Editing a minibinder against a YceI family protein

The target is a YceI family protein from Flavobacteriaceae.

Target sequence: MKKTTLFLISFLAINIGIAQEKLTTRTGKVIFQSETAIETFSAENNQAASILLVDKKVIAFNVLLKSFKFEKALMEDHFNEKYVNSDKYPAAKFKGSFTNEINFKTPNTYKGVIIRGNMNFHGVTKPLTVIADIKINDDNSISFLSTFKLNLEEYNIEIPSLVKDKISPDVAVSIETNYKRS

Starting binder sequence: QVSEEFIEFIQTPEFIEALKTGNFTPEQQQRLWHYGFELSDDDDDDDDDDFFSNAYQKALEVAKEILELQAQ

The two are predicted to dock like this:
């Protein structure tokens, strides 16, 4: 009788270990900012889609460029029409992975997690390595935060010399996502 | 496995029109990718091109099956 009970418990544990945990959100927050001595150019997107494969340690983002909101409508039009050409290249996409040993079952904060992957932006795919903080919250949700820089000219986005004193090709990006868990 | 959000999304006139024409907006494509990933049970391949397209195609496949069943 005891051996039969141990067999059933072991069998259940094996089946549980086969299932992959996949976490998603469609409300990720992306902020980008280009700052010069004269002007700050910034936008916020609250509709970033993201996937976290907990077991494979893979994270991916799909960010619609037309979902970026600017304070000035003229700047928003220029962003979409003149710089990123969002009609032709509607999304920035990133897929990356990390190797850190993270206990996703226990509340904790893991700082300095290195995410290595590829960014597709403006029709250009380039390797991108970023540093992120991953937090397992008390309510079992997972928070992801990364702040990094992109150079727009590396993605074939030209900043005309006439406006380079107002628009920096070096942009600061922050991405923040929260993944609810059952 | 199929969420109420997905069912509501595929029943919209906009989605049904897009399905008939094959012309999906970027917003519809992003949502198909998101839902397709939630619908997939298999491990992802390492190929970046397959990662995004496989989820998209899975959601589209499931949407067609649901809409065909509802038409019966």
């Amino acid at each position: 009788m005891k051996k039969t009970t141990l067999f059933l418990i072991s069998f259940l544990a094996i089946n549980i270990g086969i299932a992959q945990e996949k976490l998603t959100t469609r409300t990720g927050k992306v902020i980008f900012q280009s700052e010069t001595a004269i002007e700050t150019f910034s936008a916020e997107n609250n509709q970033a889609a993201s996937i976290l494969l907990v077991d494979k340690k893979v994270i991916a983002f799909n960010v619609l460029l037309k979902s970026f909101k600017f304070e000035k409508a003229l700047m928003e039009d220029h962003f979409n029409e003149k710089y990123v050409n969002s009609d032709k290249y509607p999304a920035a996409k990133f897929k990356g992975s990390f190797t850190n040993e993270i206990n996703f079952k226990t509340p904790n904060t893991y700082k300095g997690v290195i995410i290595r992957g590829n960014m597709n932006f403006h029709g250009v795919t380039k390797p991108l390595t970023v540093i992120a903080d991953i937090k397992i919250n008390d309510d079992n949700s997972i928070s992801f935060l990364s702040t990094f820089k992109l150079n727009l000219e590396e993605y074939n986005i030209e900043i005309p010399s006439l406006v380079k004193d107002k628009i920096s090709p070096d942009v600061a990006v922050s991405i923040e996502t929260n993944y609810k868990r059952s | 496995q199929v969420s109420e959000e997905f069912i509501e999304f595929i029943q919209t006139p906009e989605f049904i029109e897009a399905l008939k024409t094959g012309n999906f907006t970027p917003e519809q494509q992003q949502r198909l990718w998101h839902y397709g990933f939630e619908l997939s049970d298999d491990d992802d391949d390492d190929d970046d091109d397959d990662f995004f397209s496989n989820a998209y195609q899975k959601a589209l496949e499931v949407a067609k099956e649901i809409l065909e069943l509802q038409a019966q």

All structures here are computed, and whether an edit helps or hurts binding is a prediction that no experiment has checked.

We begin with H34->D. In the starting design, our first incumbent, H34 sits on the binder's third helix and rests against the target's T24 and R26. The mutant underperforms in silico by a wide margin, and no reliable bound structure emerges. An aspartate next to an arginine might look attractive, but it is short and costly to strip of water. The likely trouble is that this spot needs the broad face of a ring.

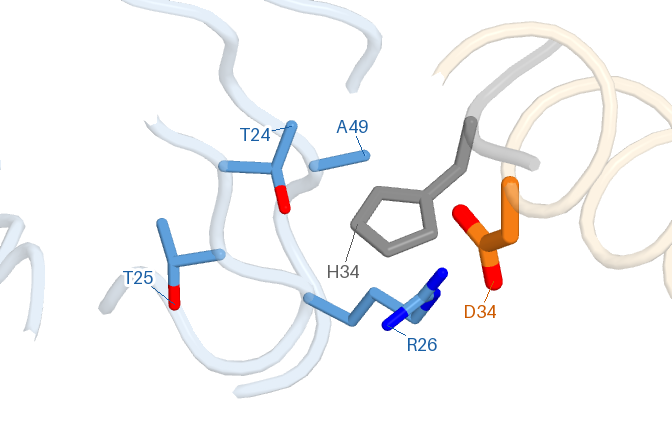
H34->D near the target's T24, T25, R26 and A49, with the old side chain in gray, the new one in orange and target residues in blue. Only one of the repeated predictions is pictured each time, with dashes for its possible hydrogen bonds; some don't hold up in repeat predictions, and the text doesn't count them.

H34->F replaces the same histidine, with its contacts to the target's T24 and R26. This mutant outperforms in silico and becomes the incumbent. The phenylalanine keeps both neighbors and adds the target's T25. Elsewhere, the binder's F52 reaches the target's F94, while the binder's E5 loses its salt bridge to R26. A larger, nonpolar ring probably covers the threonines and the arginine's carbon chain better than histidine does.

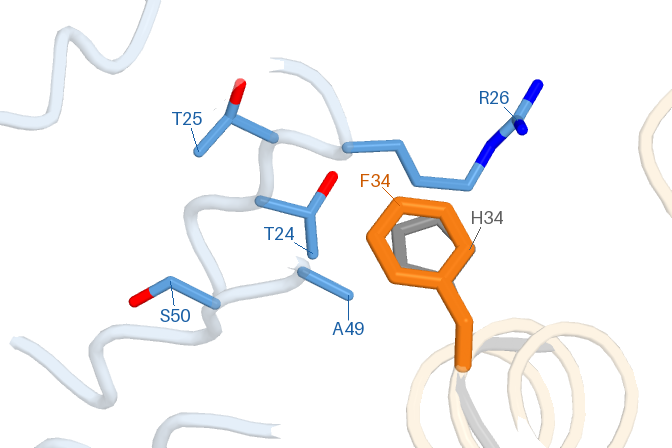
H34->F by the target's T24, T25, R26, A49 and S50, with the old binder superimposed on the new pose.

On the binder's fourth helix, F52 lies across K93, F94 and K95 of a target strand. With F52->V, the design underperforms in silico. Valine holds on to K93 alone and the binder settles differently: its W33 picks up the target's F61, and its D48 loses a hydrogen bond to the target's N118. Lysines have long hydrocarbon stems that a flat ring can cover, and valine seems too short to span them.

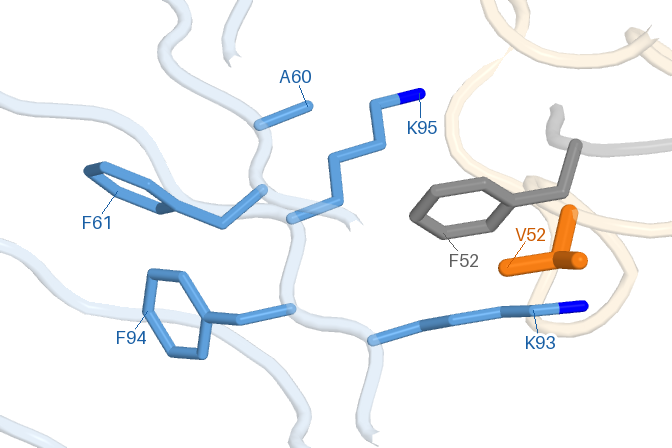
F52->V among the target's A60, F61, K93, F94 and K95.

The next mutant pairs D46->N with A71->S. D46, in the binder's acidic loop, only grazes the target's K95, and A71, on the fourth helix, has no lasting contact with the target. In silico, the pair ties with the incumbent and is not kept. The new residues behave like the old ones, though the binder's F52 slips off the target's F94. The charge at position 46 appears dispensable.

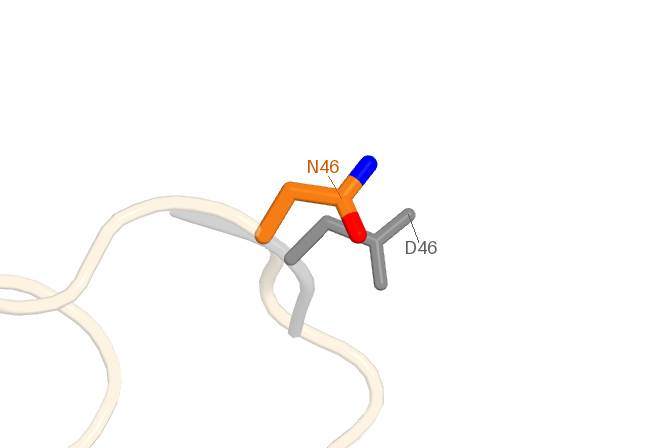
D46->N, with no target residue near enough to be drawn.

E27->Q comes together with Q72->Y. The binder's E27 leans on the target's L64 from the third helix, while Q72 ends the chain and does not engage the target. The combination underperforms in silico. Glutamine still meets L64 and the tyrosine finds no partner, so the contacts don't explain the drop, and neither edit can be singled out.

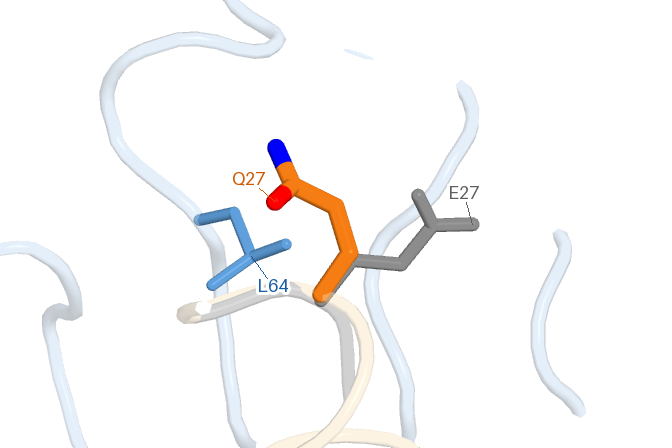
E27->Q beside the target's L64.

F52->Y returns to the binder ring that spans the target's K93, F94 and K95. The result in silico is a draw, so phenylalanine stays. Tyrosine rests on K93 and hydrogen-bonds to the backbone of the target's F61 and F94. Those bonds may offset the nonpolar contact it gives up, along with the cost of taking a hydroxyl out of water.

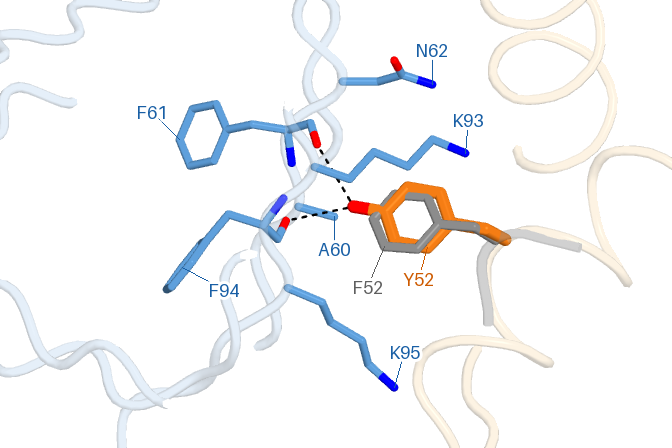
F52->Y among the target's A60, F61, N62, K93, F94 and K95.

Another mutant combines V2->I and W33->F. V2, near the binder's N-terminus, has no regular partner, whereas W33 on the third helix covers the target's A49, I51, A60 and N62. This design underperforms in silico. The isoleucine stays clear of the target, and the phenylalanine retains only N62. The binder also moves, and its E38 gains a backbone hydrogen bond with the target's K22. Losing tryptophan's wide cover over a largely nonpolar patch is the likelier cause, although neither edit is tested alone.

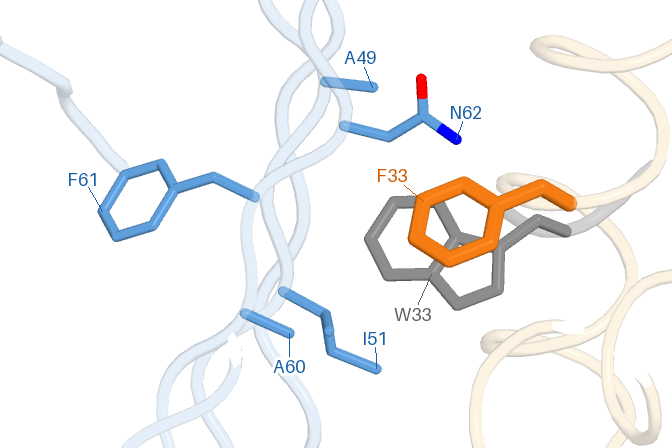
W33->F over the target's A49, I51, A60, F61 and N62.

R31->L changes an arginine on the binder's third helix that sits near another positive charge, the target's R26. The mutant runs level with the incumbent in silico and is set aside. Leucine removes the like-charge pairing and nestles against R26, yet nothing is gained. Perhaps the repulsion is mild, since water screens charges and long side chains can bend apart.

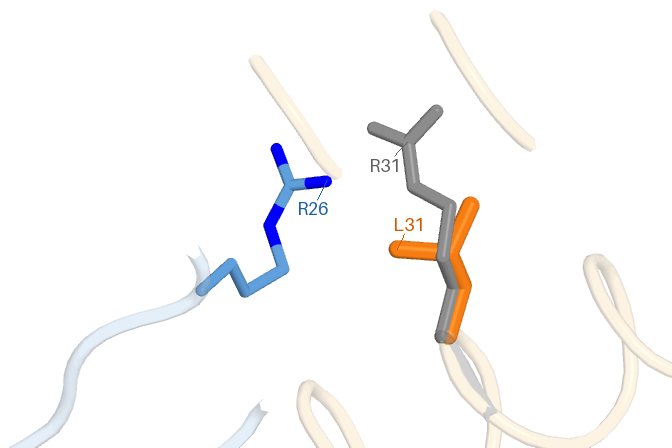
R31->L next to the target's R26.

One turn along that helix, Y35 just brushes the target's R26. Y35->H neither outperforms nor underperforms in silico, and the tyrosine remains. Histidine makes no persistent contact. The binder repositions, its L69 meeting the target's L8 and its D48 letting go of the target's N118. Position 35 looks peripheral to the interface.

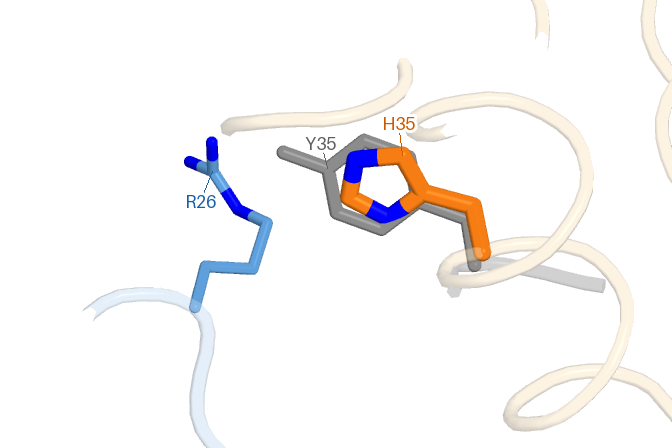
Y35->H near the target's R26.

F52->L is another replacement for the binder ring over the target's K93, F94 and K95. In silico, it underperforms. Like valine, leucine reaches only K93. The binder's W33 gains the target's F61, but its F51 comes off the target's A60 and its D48 loses the hydrogen bond to N118. With both aliphatic residues falling short and tyrosine holding even, the site seems to need an aromatic ring's shape and reach as well as a greasy surface.

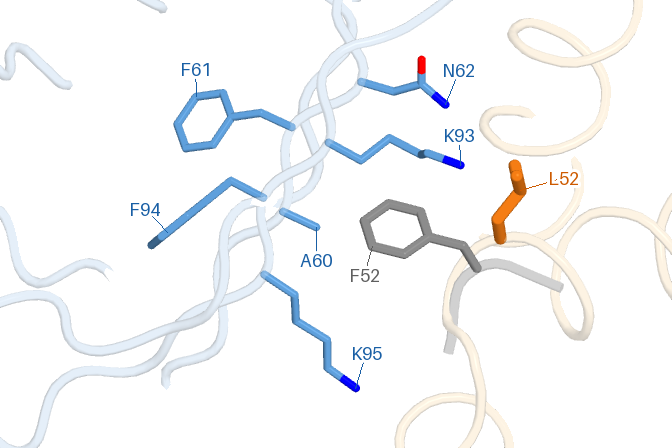
F52->L among the target's A60, F61, N62, K93, F94 and K95.

At the start of the binder's third helix, P26 sits against P90 in a target loop. The P26->T mutant underperforms in silico. Threonine still touches P90, so the contacts offer no clear reason. Proline is often favorable in a helix's first turn, and its rigidity may help hold this end in place.

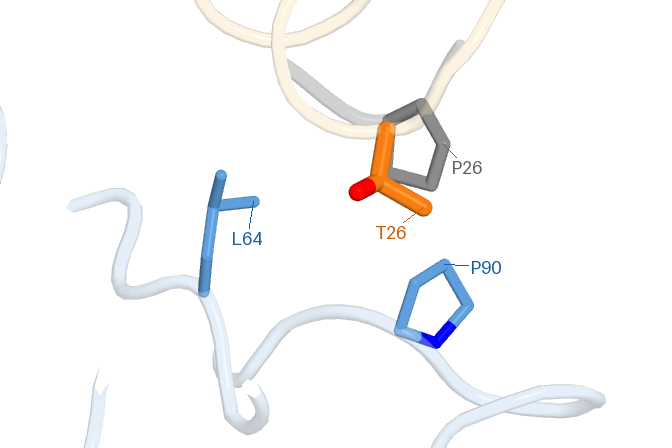
P26->T near the target's L64 and P90.

E27->N shortens the binder residue that leans on the target's L64 and removes its charge. It matches the incumbent in silico and is not carried forward. Asparagine hardly reaches L64, and the binder's F52 loses touch with the target's F94. Neither the charge nor snug contact at position 27 seems essential, so the earlier drop with E27->Q and Q72->Y is hard to blame on lost charge alone.

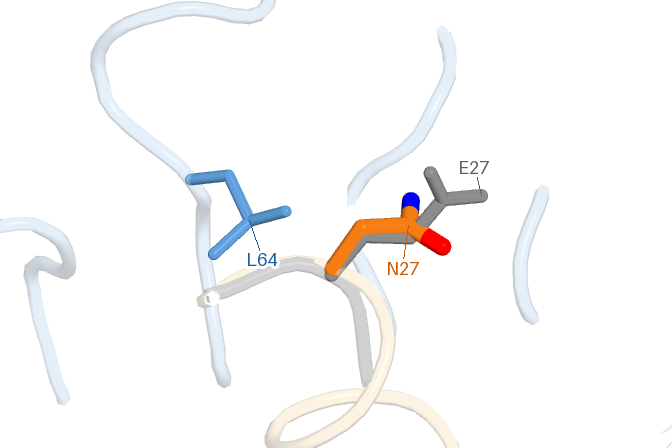
E27->N beside the target's L64.

In the binder's acidic loop, D43 touches the target's L53 and makes a backbone hydrogen bond with its K56. D43->E leaves the design about where it was in silico, so aspartate stays. The glutamate has only a glancing contact with K56. The lost interactions probably count for little in a loop that is likely to be flexible.

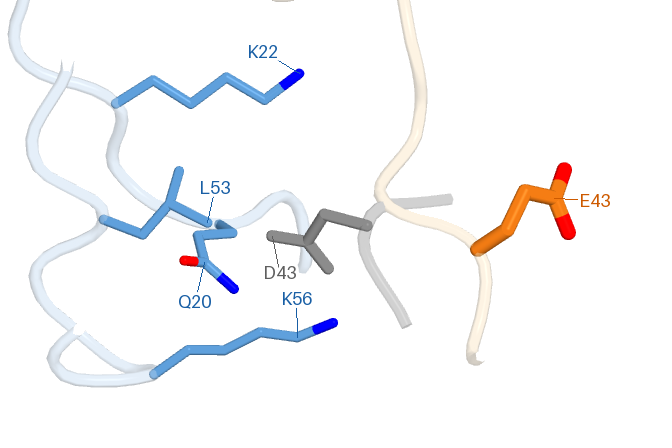
D43->E near the target's Q20, K22, L53 and K56.

Q1->R and I66->L alter the binder's first residue and a position on its fourth helix, neither of which has a consistent target contact. The mutant is on par with the incumbent in silico, and both edits are dropped. The arginine now meets the target's I14 and the leucine meets its L6. Both partners lie in the target's hydrophobic N-terminal stretch, and touching it here brings no predicted benefit.

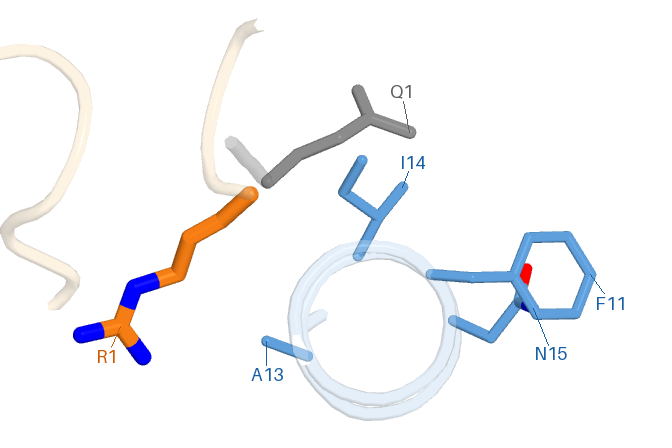
Q1->R near the target's F11, A13, I14 and N15.

E38->Q arrives with L69->E. On the binder's third helix, E38 lies against the target's T24 and hydrogen-bonds to it, while L69 on the fourth helix has no stable partner on the target. The pair outperforms in silico, and both edits enter the incumbent. Glutamine stays against T24 without the hydrogen bond, and the new glutamate does not engage the target. A neutral amide may be cheaper to tuck against threonine, or a charged residue may suit position 69 better than leucine. The contacts don't settle which edit deserves the credit.

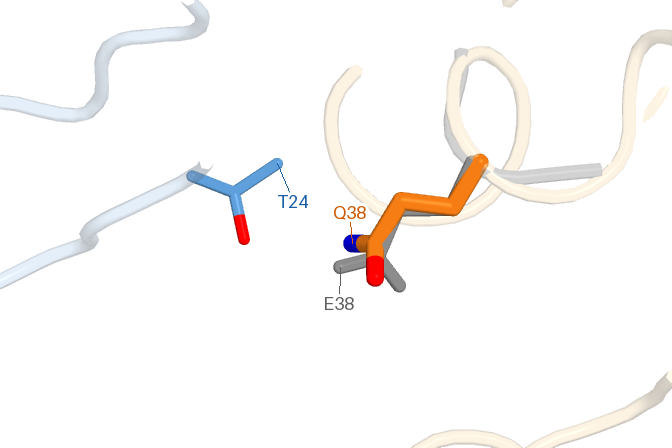
E38->Q against the target's T24.

D46->E and D48->N both fall in the binder's acidic loop. D46 has a backbone hydrogen bond with the target's K95, while D48 lies against that lysine, forms a salt bridge with it and hydrogen-bonds to the target's N118. There is no real change in silico, and the incumbent stands. E46 only skims K95, and N48 rests on N118 with no salt bridge. These polar links are probably exposed to water, which competes for them and limits their worth.

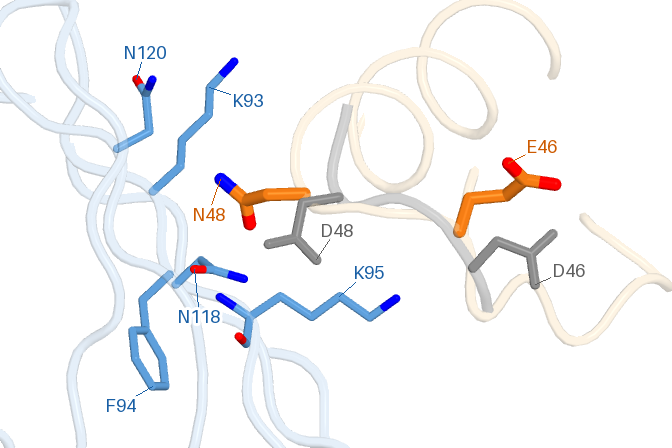
D48->N and D46->E near the target's K93, F94, K95, N118 and N120.

F37->V edits a residue on the binder's third helix that touches the target's K22, I51 and L53 and has a backbone hydrogen bond with K22. The mutant outperforms in silico and takes over as incumbent. Valine keeps the hydrogen bond and the contact with I51, giving up the rest. Meanwhile, the binder's F34 now reaches I51, and its R31 settles against the target's R26. The smaller side chain plausibly lets the helix seat more closely on the target's strands.

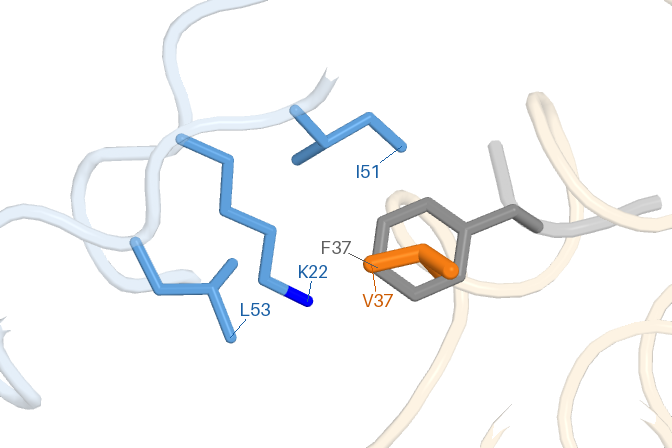
F37->V by the target's K22, I51 and L53.

The best design overall carries H34->F, F37->V, E38->Q and L69->E. It outperforms the starting binder in silico by a large margin, and its interface is predicted with confidence.

Final binder sequence: QVSEEFIEFIQTPEFIEALKTGNFTPEQQQRLWFYGVQLSDDDDDDDDDDFFSNAYQKALEVAKEILEEQAQ

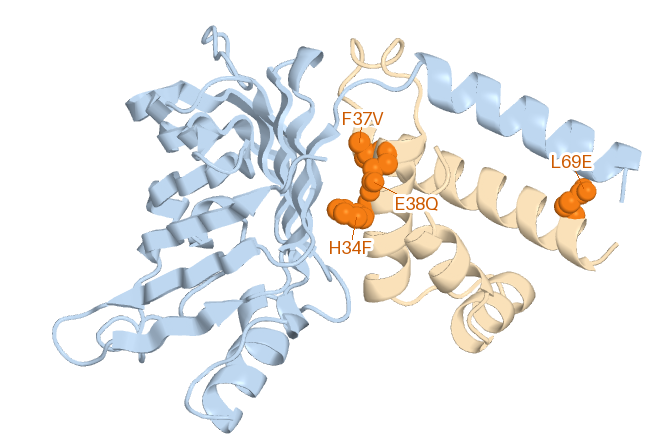
The final complex, with the target in pale blue, the binder in pale orange and the side chains that differ from the start as orange spheres.

For this target, the predictions favor a helix laid across the strands, with side chains sized to each patch. On the binder, that means phenylalanine at 34 over the target's T24, T25, R26 and I51, a compact valine at 37 against I51, and probably a full tryptophan at 33 over A49, I51, A60 and N62. The binder's Q30, never varied, hydrogen-bonds to the backbone of the target's N62, and proline is preferred to threonine at 26, opposite the target's P90. Glutamine at 38 and glutamate at 69 are supported only as a pair.

On the binder's fourth helix, the predictions favor an aromatic ring at 52, either phenylalanine or tyrosine, against the target's K93 and its neighbors. Beside it, the unedited F51 covers the target's A60 and K95. Positions 31 and 35 and the acidic loop tolerate the edits tried, and the salt bridge to K95 appears optional. The changes to avoid are aspartate at 34 above all, valine or leucine at 52, and probably a smaller ring at 33.